# Mutating a nanobody against an acyl carrier protein

The target was an acyl carrier protein from Rhodospirillales, possibly a single domain of it: MLPLQDIRTGVVTALARTTDAPETGVNLSGTLDQLGVDSLAFLRLKLILEKTFGVGLPDDFGDRLATGNDVVACVADALKSPVL

The starting binder was this nanobody: QVQLQESGGGLVQAGGSLRLSCAASGTTSGIVATGWYRQAPGKERELVAGINYLGDTKYADSVKSRFTISRDNAKNTVYLQMNSLKPEDTAVYYCAAHSFLDGGTTYWGQGTQVTVSS

Predicted starting complex, target first:
């Protein structure tokens, strides 16, 4: 069973890769702007998350995301229908 | 870090049933989904069925209602129950597991042959 903390860890790694930042500096309570995710970086984040978790993220992936924790929730929901 | 071993393939007449098994060993804690792919001669490998860590399932349209994927967590084993088999189901069936570790890695078994005769 994959606990929520493991999903959070994977999202931290994806955010760090997207922004070329150390994982220790990623605060999931921060807004995407505070995490360094601008409009261009957001597309990269979607692709990295899809590869990392083996999921397809919805076309409206970014529409309601405010914080890193919102990304975690979106990934957790996407894991209900893995694409492998 | 993860090894997958398929079993249960073989020869069966059309209309028959088979149950495939995929036993996982090694570092299984990062696995988010496990599934079955198949590849027929001259065709590309295609997803047949998948099951995520919560037990949610997904099926290819061509096998929906005939195939059932399930998991026994105590045995680290995923099953594919194949009912109402057709000659078109003839293929090598591969078990695959996706781990979120190391930026996402998919592990594959060696495959098991399923042959459905008329």
């Amino acid at each position: 069973m994959l606990p929520l903390q493991d999903i959070r860890t994977g999202v931290v790694t994806a955010l760090a890769r997207t922004t070329d930042a150390p994982e220790t500096g990623v605060n999931l309570s921060g807004t995407l702007d505070q995490l360094g995710v601008d409009s261009l970086a957001f597309l990269r984040l979607k692709l990295i998350l899809e590869k990392t978790f083996g999921v397809g993220l919805p076309d409206d992936f970014g529409d309601r995301l405010a914080t890193g924790n919102d990304v975690v929730a979106c990934v957790a929901d996407a894991l209900k229908s893995p694409v492998l | 870090q993860v090894q997958l071993q398929e079993s249960g393939g073989g020869l069966v007449q059309a209309g028959g049933s088979l149950r495939l098994s995929c036993a996982a060993s090694g570092t299984t804690s990062g696995i988010v989904a496990t599934g079955w792919y198949r590849q027929a001669p001259g065709k590309e490998r295609e997803l047949v069925a998948g099951i995520n860590y919560l037990g949610d399932t997904k099926y290819a349209d061509s096998v929906k209602s005939r195939f059932t994927i399930s998991r026994d967590n105590a045995k680290n084993t995923v099953y594919l129950q194949m009912n109402s088999l057709k000659p078109e189901d003839t293929a090598v069936y591969y078990c695959a597991a996706h781990s979120f570790l190391d930026g996402g890695t998919t592990y594959w078994g060696q495959g098991t042959q399923v042959t459905v005769s008329s």

Residues are numbered sequentially along each chain, without an antibody numbering scheme. Every structure and every effect on binding came from a computer prediction, and none was measured.

The site combined the target's N-terminal region (M1, L2, D6, G10), a helix end (K51 to G54), and the last helix and tail (L79 to L84). At the start, the nanobody's CDR3 met the helix end through H98, G103 and G104, while its F100 lay between that end and the N-terminal region. Binder V32 and A33 in CDR1, N52 and Y53 in CDR2, and framework Y37 lined the last helix and tail.

## 1. V32M/N52S

The first candidate, V32M/N52S, was expected to be a weaker binder than the start. Binder V32 had rested against target L79, while N52 had hydrogen-bonded to the backbone of target L79 and K80 and touched P82. The mutant could not be placed reliably. Serine may have been too short for those bonds, or methionine too long for its space.

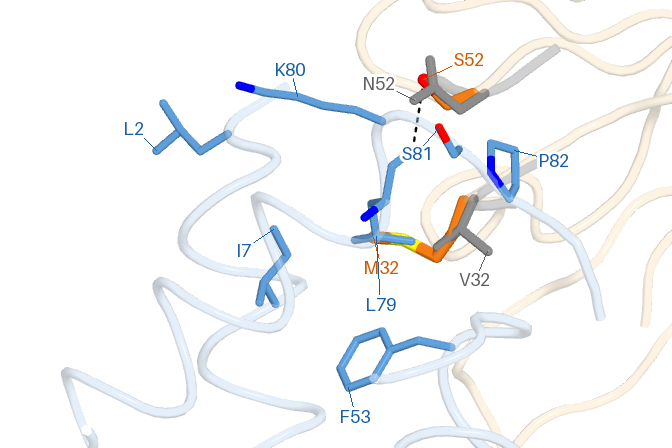
V32M/N52S near target L79, K80 and P82, with old side chains in gray, new ones in orange and target residues in blue. Dashes in these pictures mark polar contacts in a single prediction; the text counts only contacts that most of the models share.

## 2. V32W/G35W

V32W/G35W was predicted to diminish binding sharply. Binder V32 had met target L79, and binder G35 had only grazed target L84. With tryptophan at both positions, no convincing complex emerged, perhaps because one or both rings crowded the target's last helix and tail.

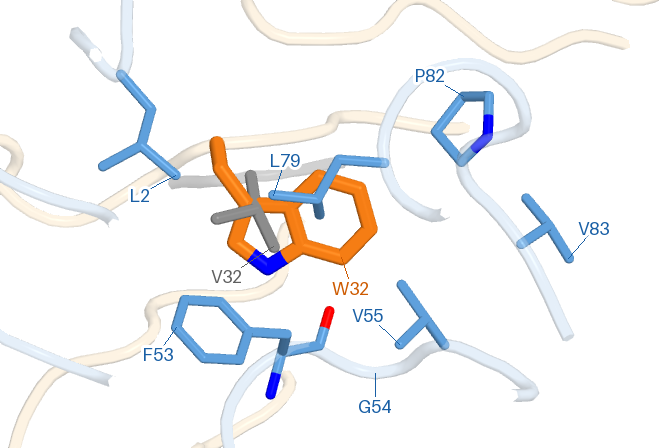
The V32W mutation, with target L2, F53, L79 and P82.

## 3. H98Q

H98Q came out far behind in the prediction. Binder H98 had hydrogen-bonded to the backbone of target K51, T52 and G54 while lying against F53 and G54. Glutamine can also form hydrogen bonds, yet the pose became uncertain. The exposed backbone at a helix end may suit the fixed geometry of a histidine ring better than a flexible amide.

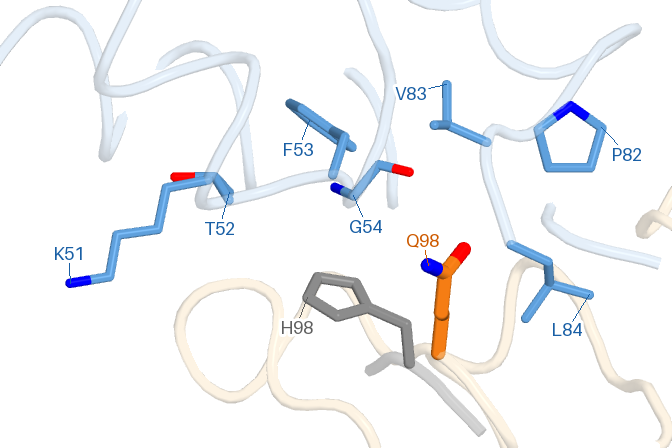
H98Q beside target K51, T52, F53 and G54.

## 4. N52D

N52D was expected to hurt badly, and the model found no dependable fit. The amide of binder N52 had bonded to the backbone of target L79 and K80. Aspartate has nearly the same shape, but it is negatively charged and cannot donate a hydrogen bond, which suggests that backbone carbonyls here needed a donor.

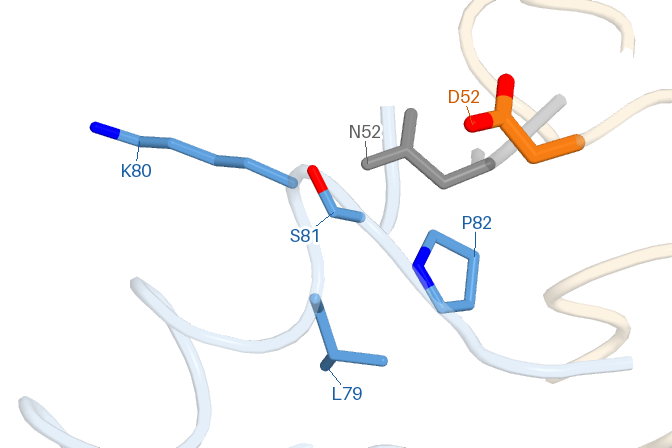
N52D with target L79, K80, S81 and P82.

## 5. Y53H/D56N

Y53H/D56N was predicted to boost binding and became the running best. Binder Y53 had leaned on target L2 and L79. The new H53 lay against target M1 and L2, hydrogen-bonded to the backbone of L2 and L79, and made a backbone-to-backbone bond with M1. Binder N56 bonded to the backbone of target K80, a residue that D56 had scarcely reached.

Elsewhere, binder A33 gained contact with target V83, binder L47 with target L84, and binder N52 with the backbone of target S81. Better pairing with exposed backbone was a plausible cause of the gain, though neither mutation was tested alone.

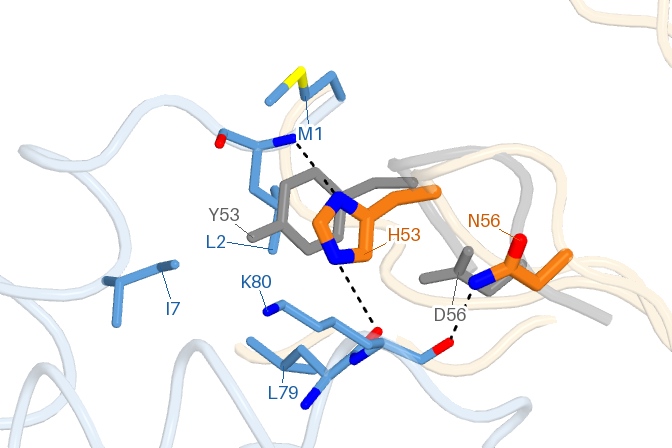
Y53H/D56N with target M1, L2, L79 and K80.

## 6. N56Y/G103D

Adding N56Y/G103D gave what was expected to be a much weaker binder, with no trustworthy pose. Tyrosine removed the binder amide that had bonded to the backbone of target K80. Aspartate added bulk and charge where the backbone of binder G103 had bonded to target K51. Either change could have been responsible.

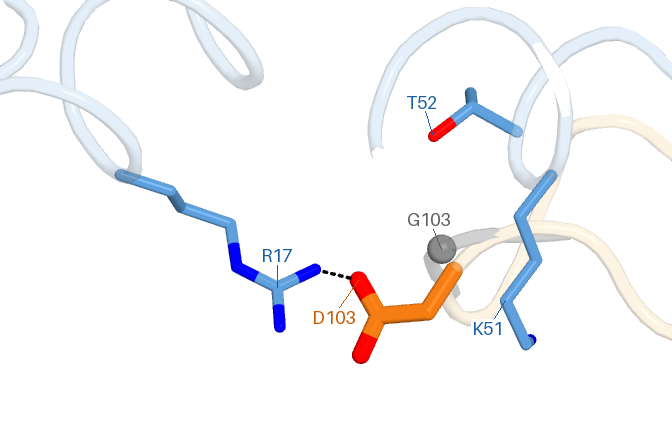
The G103D mutation near target R17, K51 and T52.

## 7. F100N

The prediction put F100N far behind the running best. Binder F100 had nestled among target L2, D6, T52 and F53, and the mutant's placement was unresolved. A short, polar asparagine probably could not cover the nonpolar surfaces of this patch.

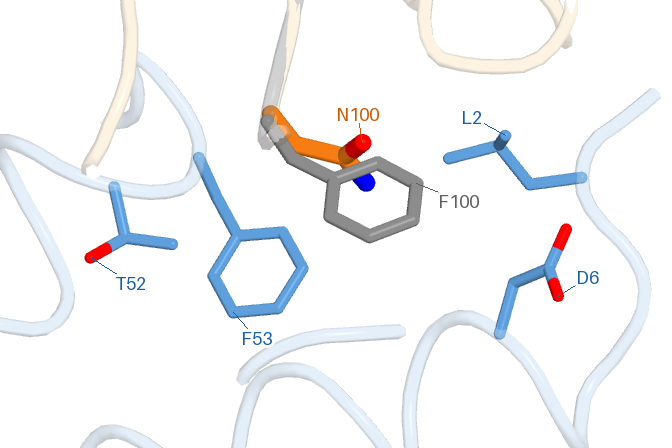
F100N laid onto the earlier design's pose, with target L2, D6, T52 and F53.

## 8. T57Y/G104D

T57Y/G104D was predicted to diminish binding greatly. Binder T57 had only brushed target P82, while the backbone of binder G104 had hydrogen-bonded to target K51. The new contacts could not be read with confidence. A side chain at position 104 may have disturbed the close approach of CDR3, although the tyrosine could also have contributed.

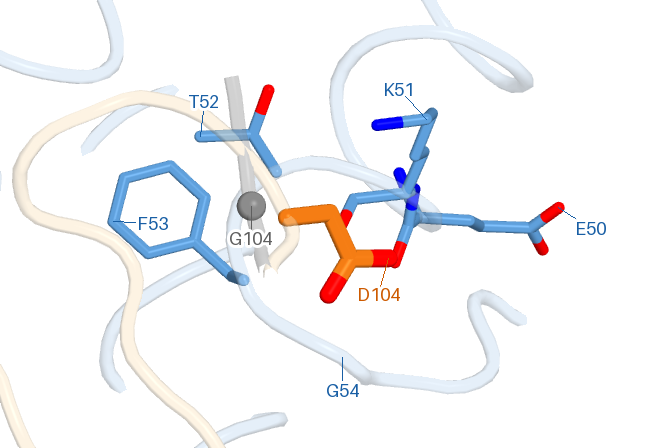
G104D superimposed on the earlier design's pose, beside target E50 through G54.

## 9. F100M

F100M was expected to be a stronger binder and was carried forward with H53 and N56. Binder M100 touched the same target residues as the phenylalanine had (L2, D6, T52 and F53), so the contacts alone did not explain the gain. Flexible methionine may have fitted the patch more closely. Together with F100N, this suggested that the position needed a sizeable hydrophobic side chain, but not necessarily a ring.

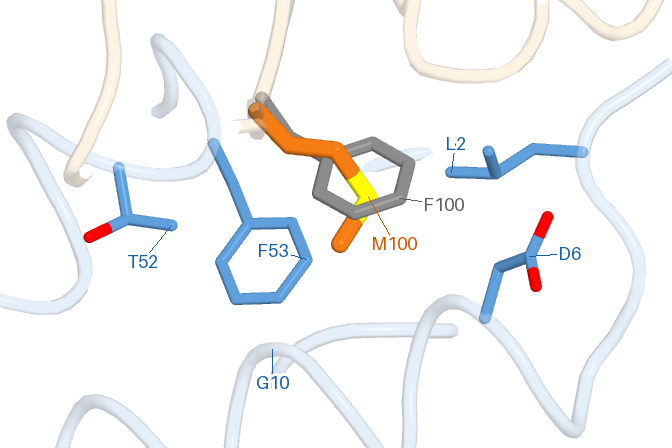
F100M among target L2, D6, G10, T52 and F53.

## 10. H53F/N56D

With H53F/N56D, the design fell far behind in the prediction. Binder F53 sat against target L2 and L79, but lacked the histidine's contact with M1 and its bond to the L2 backbone. Binder D56, the starting residue restored, lost the bond to the backbone of target K80. A new contact between binder A33 and target P82 did not compensate. As in candidate 5, backbone hydrogen bonds seemed to matter, and again the two positions changed together.

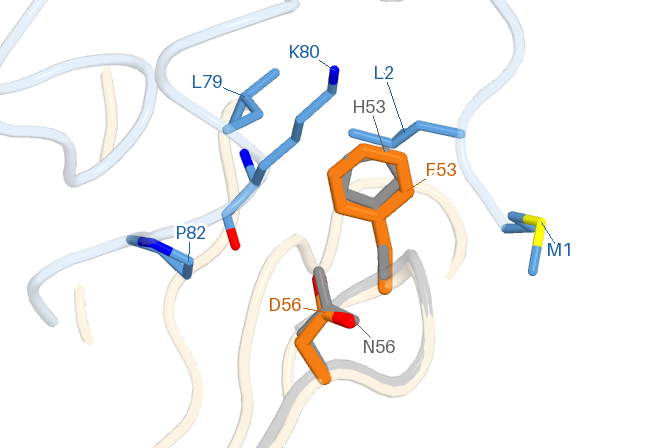
H53F/N56D with target M1, L2, L79 and K80.

## 11. G35P/G50I

G35P/G50I came out about level in the prediction, so the running best was kept. Binder I50 reached target P82, where glycine had made no consistent contact. However, binder P35 lost the glycine's faint touch on target L84, and binder A33 also lost contact with L84. A gain and a loss may have cancelled, or both mutations may have mattered little.

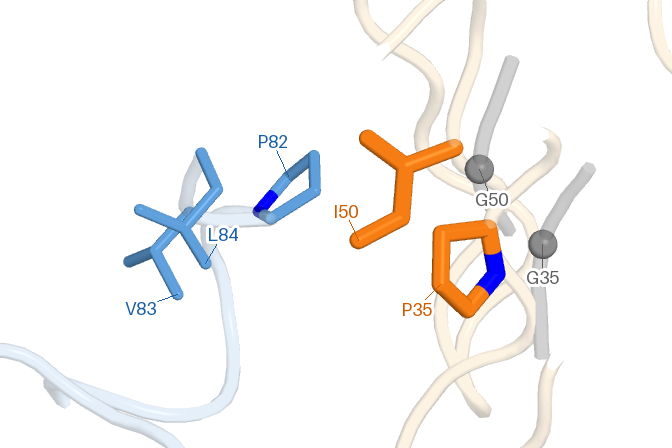
G35P/G50I next to target P82, V83 and L84.

## 12. H98M

H98M was expected to hurt severely, and it left the binder's position in doubt. In the running best, binder H98 had bonded to the backbone of target K51 and T52 and rested on G54. Methionine cannot donate such bonds. Since polar glutamine had also fared poorly, both the shape and the polarity of histidine probably counted.

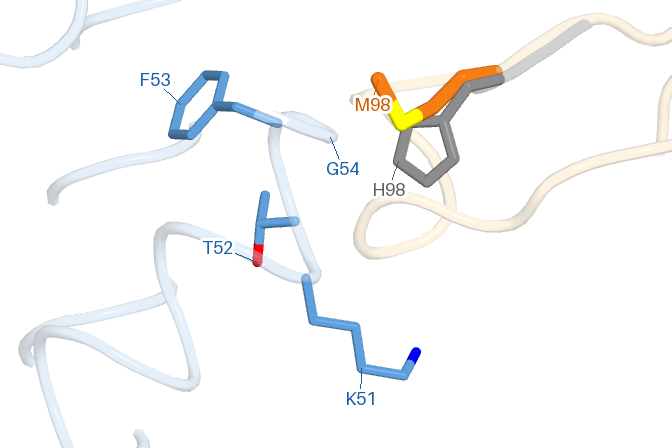
H98M overlaid on the earlier design's pose, with target K51 through G54.

## 13. G104E

G104E was predicted to make a far weaker binder. The backbone of binder G104 had bonded to target K51, and with glutamate no reliable arrangement was found. An acid near a lysine can look attractive, but glycine allows close approaches and backbone angles that other residues resist. Losing that freedom would also fit the result of candidate 8.

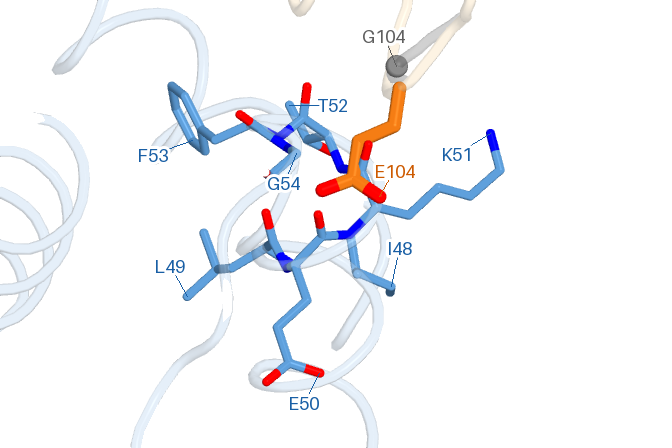
G104E placed on the earlier design's pose, near target E50, K51 and T52.

## 14. G30Y

G30Y came out behind in the prediction. Binder G30 had hardly touched target L2, whereas the tyrosine lay against target D6, and the backbone of binder G103 gained a bond to target T52. These added contacts did not explain the decline. One possibility is that replacing glycine strained CDR1.

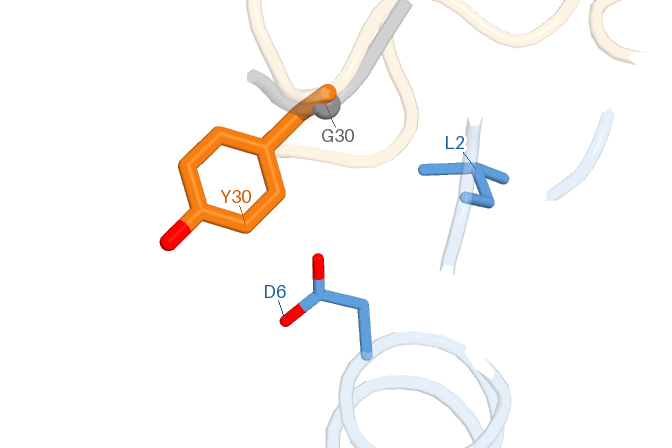
G30Y with target L2 and D6.

## 15. G50V

G50V was predicted to boost binding greatly and joined the running best. Where binder G50 had offered no lasting contact, valine pressed against target P82 and L84, although binder A33 lost its contact with L84. A compact hydrophobic group probably filled a gap beside the nonpolar tail. Isoleucine in candidate 11 had reached only P82, but it came with G35P, so the two side chains were never compared cleanly.

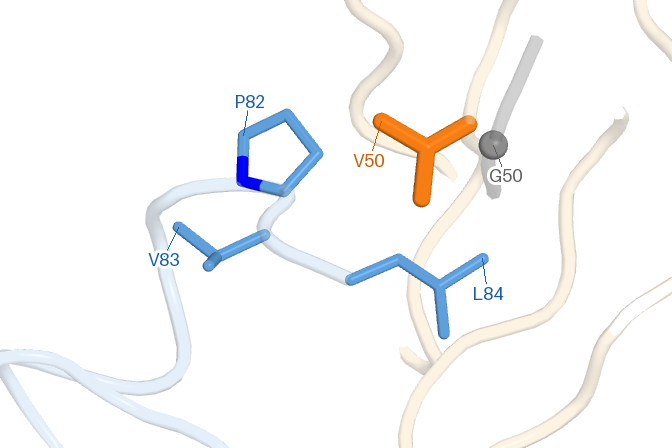
G50V beside target P82, V83 and L84.

## 16. G104E

Tried again with V50 in place, G104E was still expected to hurt heavily. The backbone of binder G104 had kept its bond to target K51, and the mutant again had no well-defined placement. Extra packing at the tail apparently could not offset this change in CDR3.

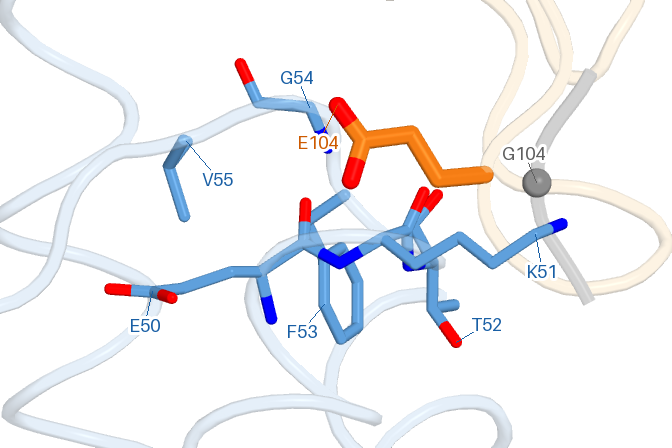
G104E mapped onto the earlier design's pose, with target E50 through V55.

## The final design and what the target favored

The overall best was candidate 15, which carried G50V/Y53H/D56N/F100M and was expected to be a much stronger binder than the start. Its interface was modelled with confidence.

Its sequence was: QVQLQESGGGLVQAGGSLRLSCAASGTTSGIVATGWYRQAPGKERELVAVINHLGNTKYADSVKSRFTISRDNAKNTVYLQMNSLKPEDTAVYYCAAHSMLDGGTTYWGQGTQVTVSS

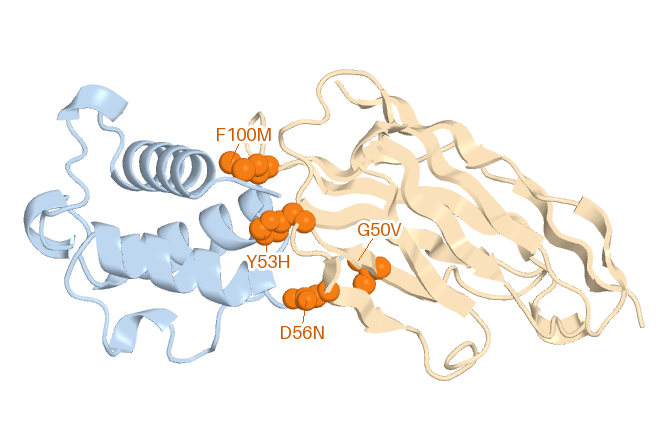
The whole final complex, with the target in pale blue, the binder in pale orange and side chains that differ from the start as orange spheres.

The predictions favored a binder that hydrogen-bonded to the target's exposed backbone. Binder H98 did so at target K51, T52 and G54, binder N52 at target L79 and K80, and the binder pair H53 and N56 at target L2 and K80, respectively. They also favored hydrophobic side chains of fitting size: binder M100 on the patch around target L2 and F53, and binder V50 on target P82 and L84. Binder V32 and the untested Y37 added packing, while glycines at binder 103 and 104 kept the CDR3 backbone bonded to target K51.

The predictions argued against replacing binder H98, putting an acid at binder 52 or 104, placing a short polar residue at 100, or adding tyrosine at 30. Larger residues at binder 32, tryptophan at 35, aspartate at 103 and the loss of H53 or N56 also looked unfavorable, though that evidence came only from paired mutations.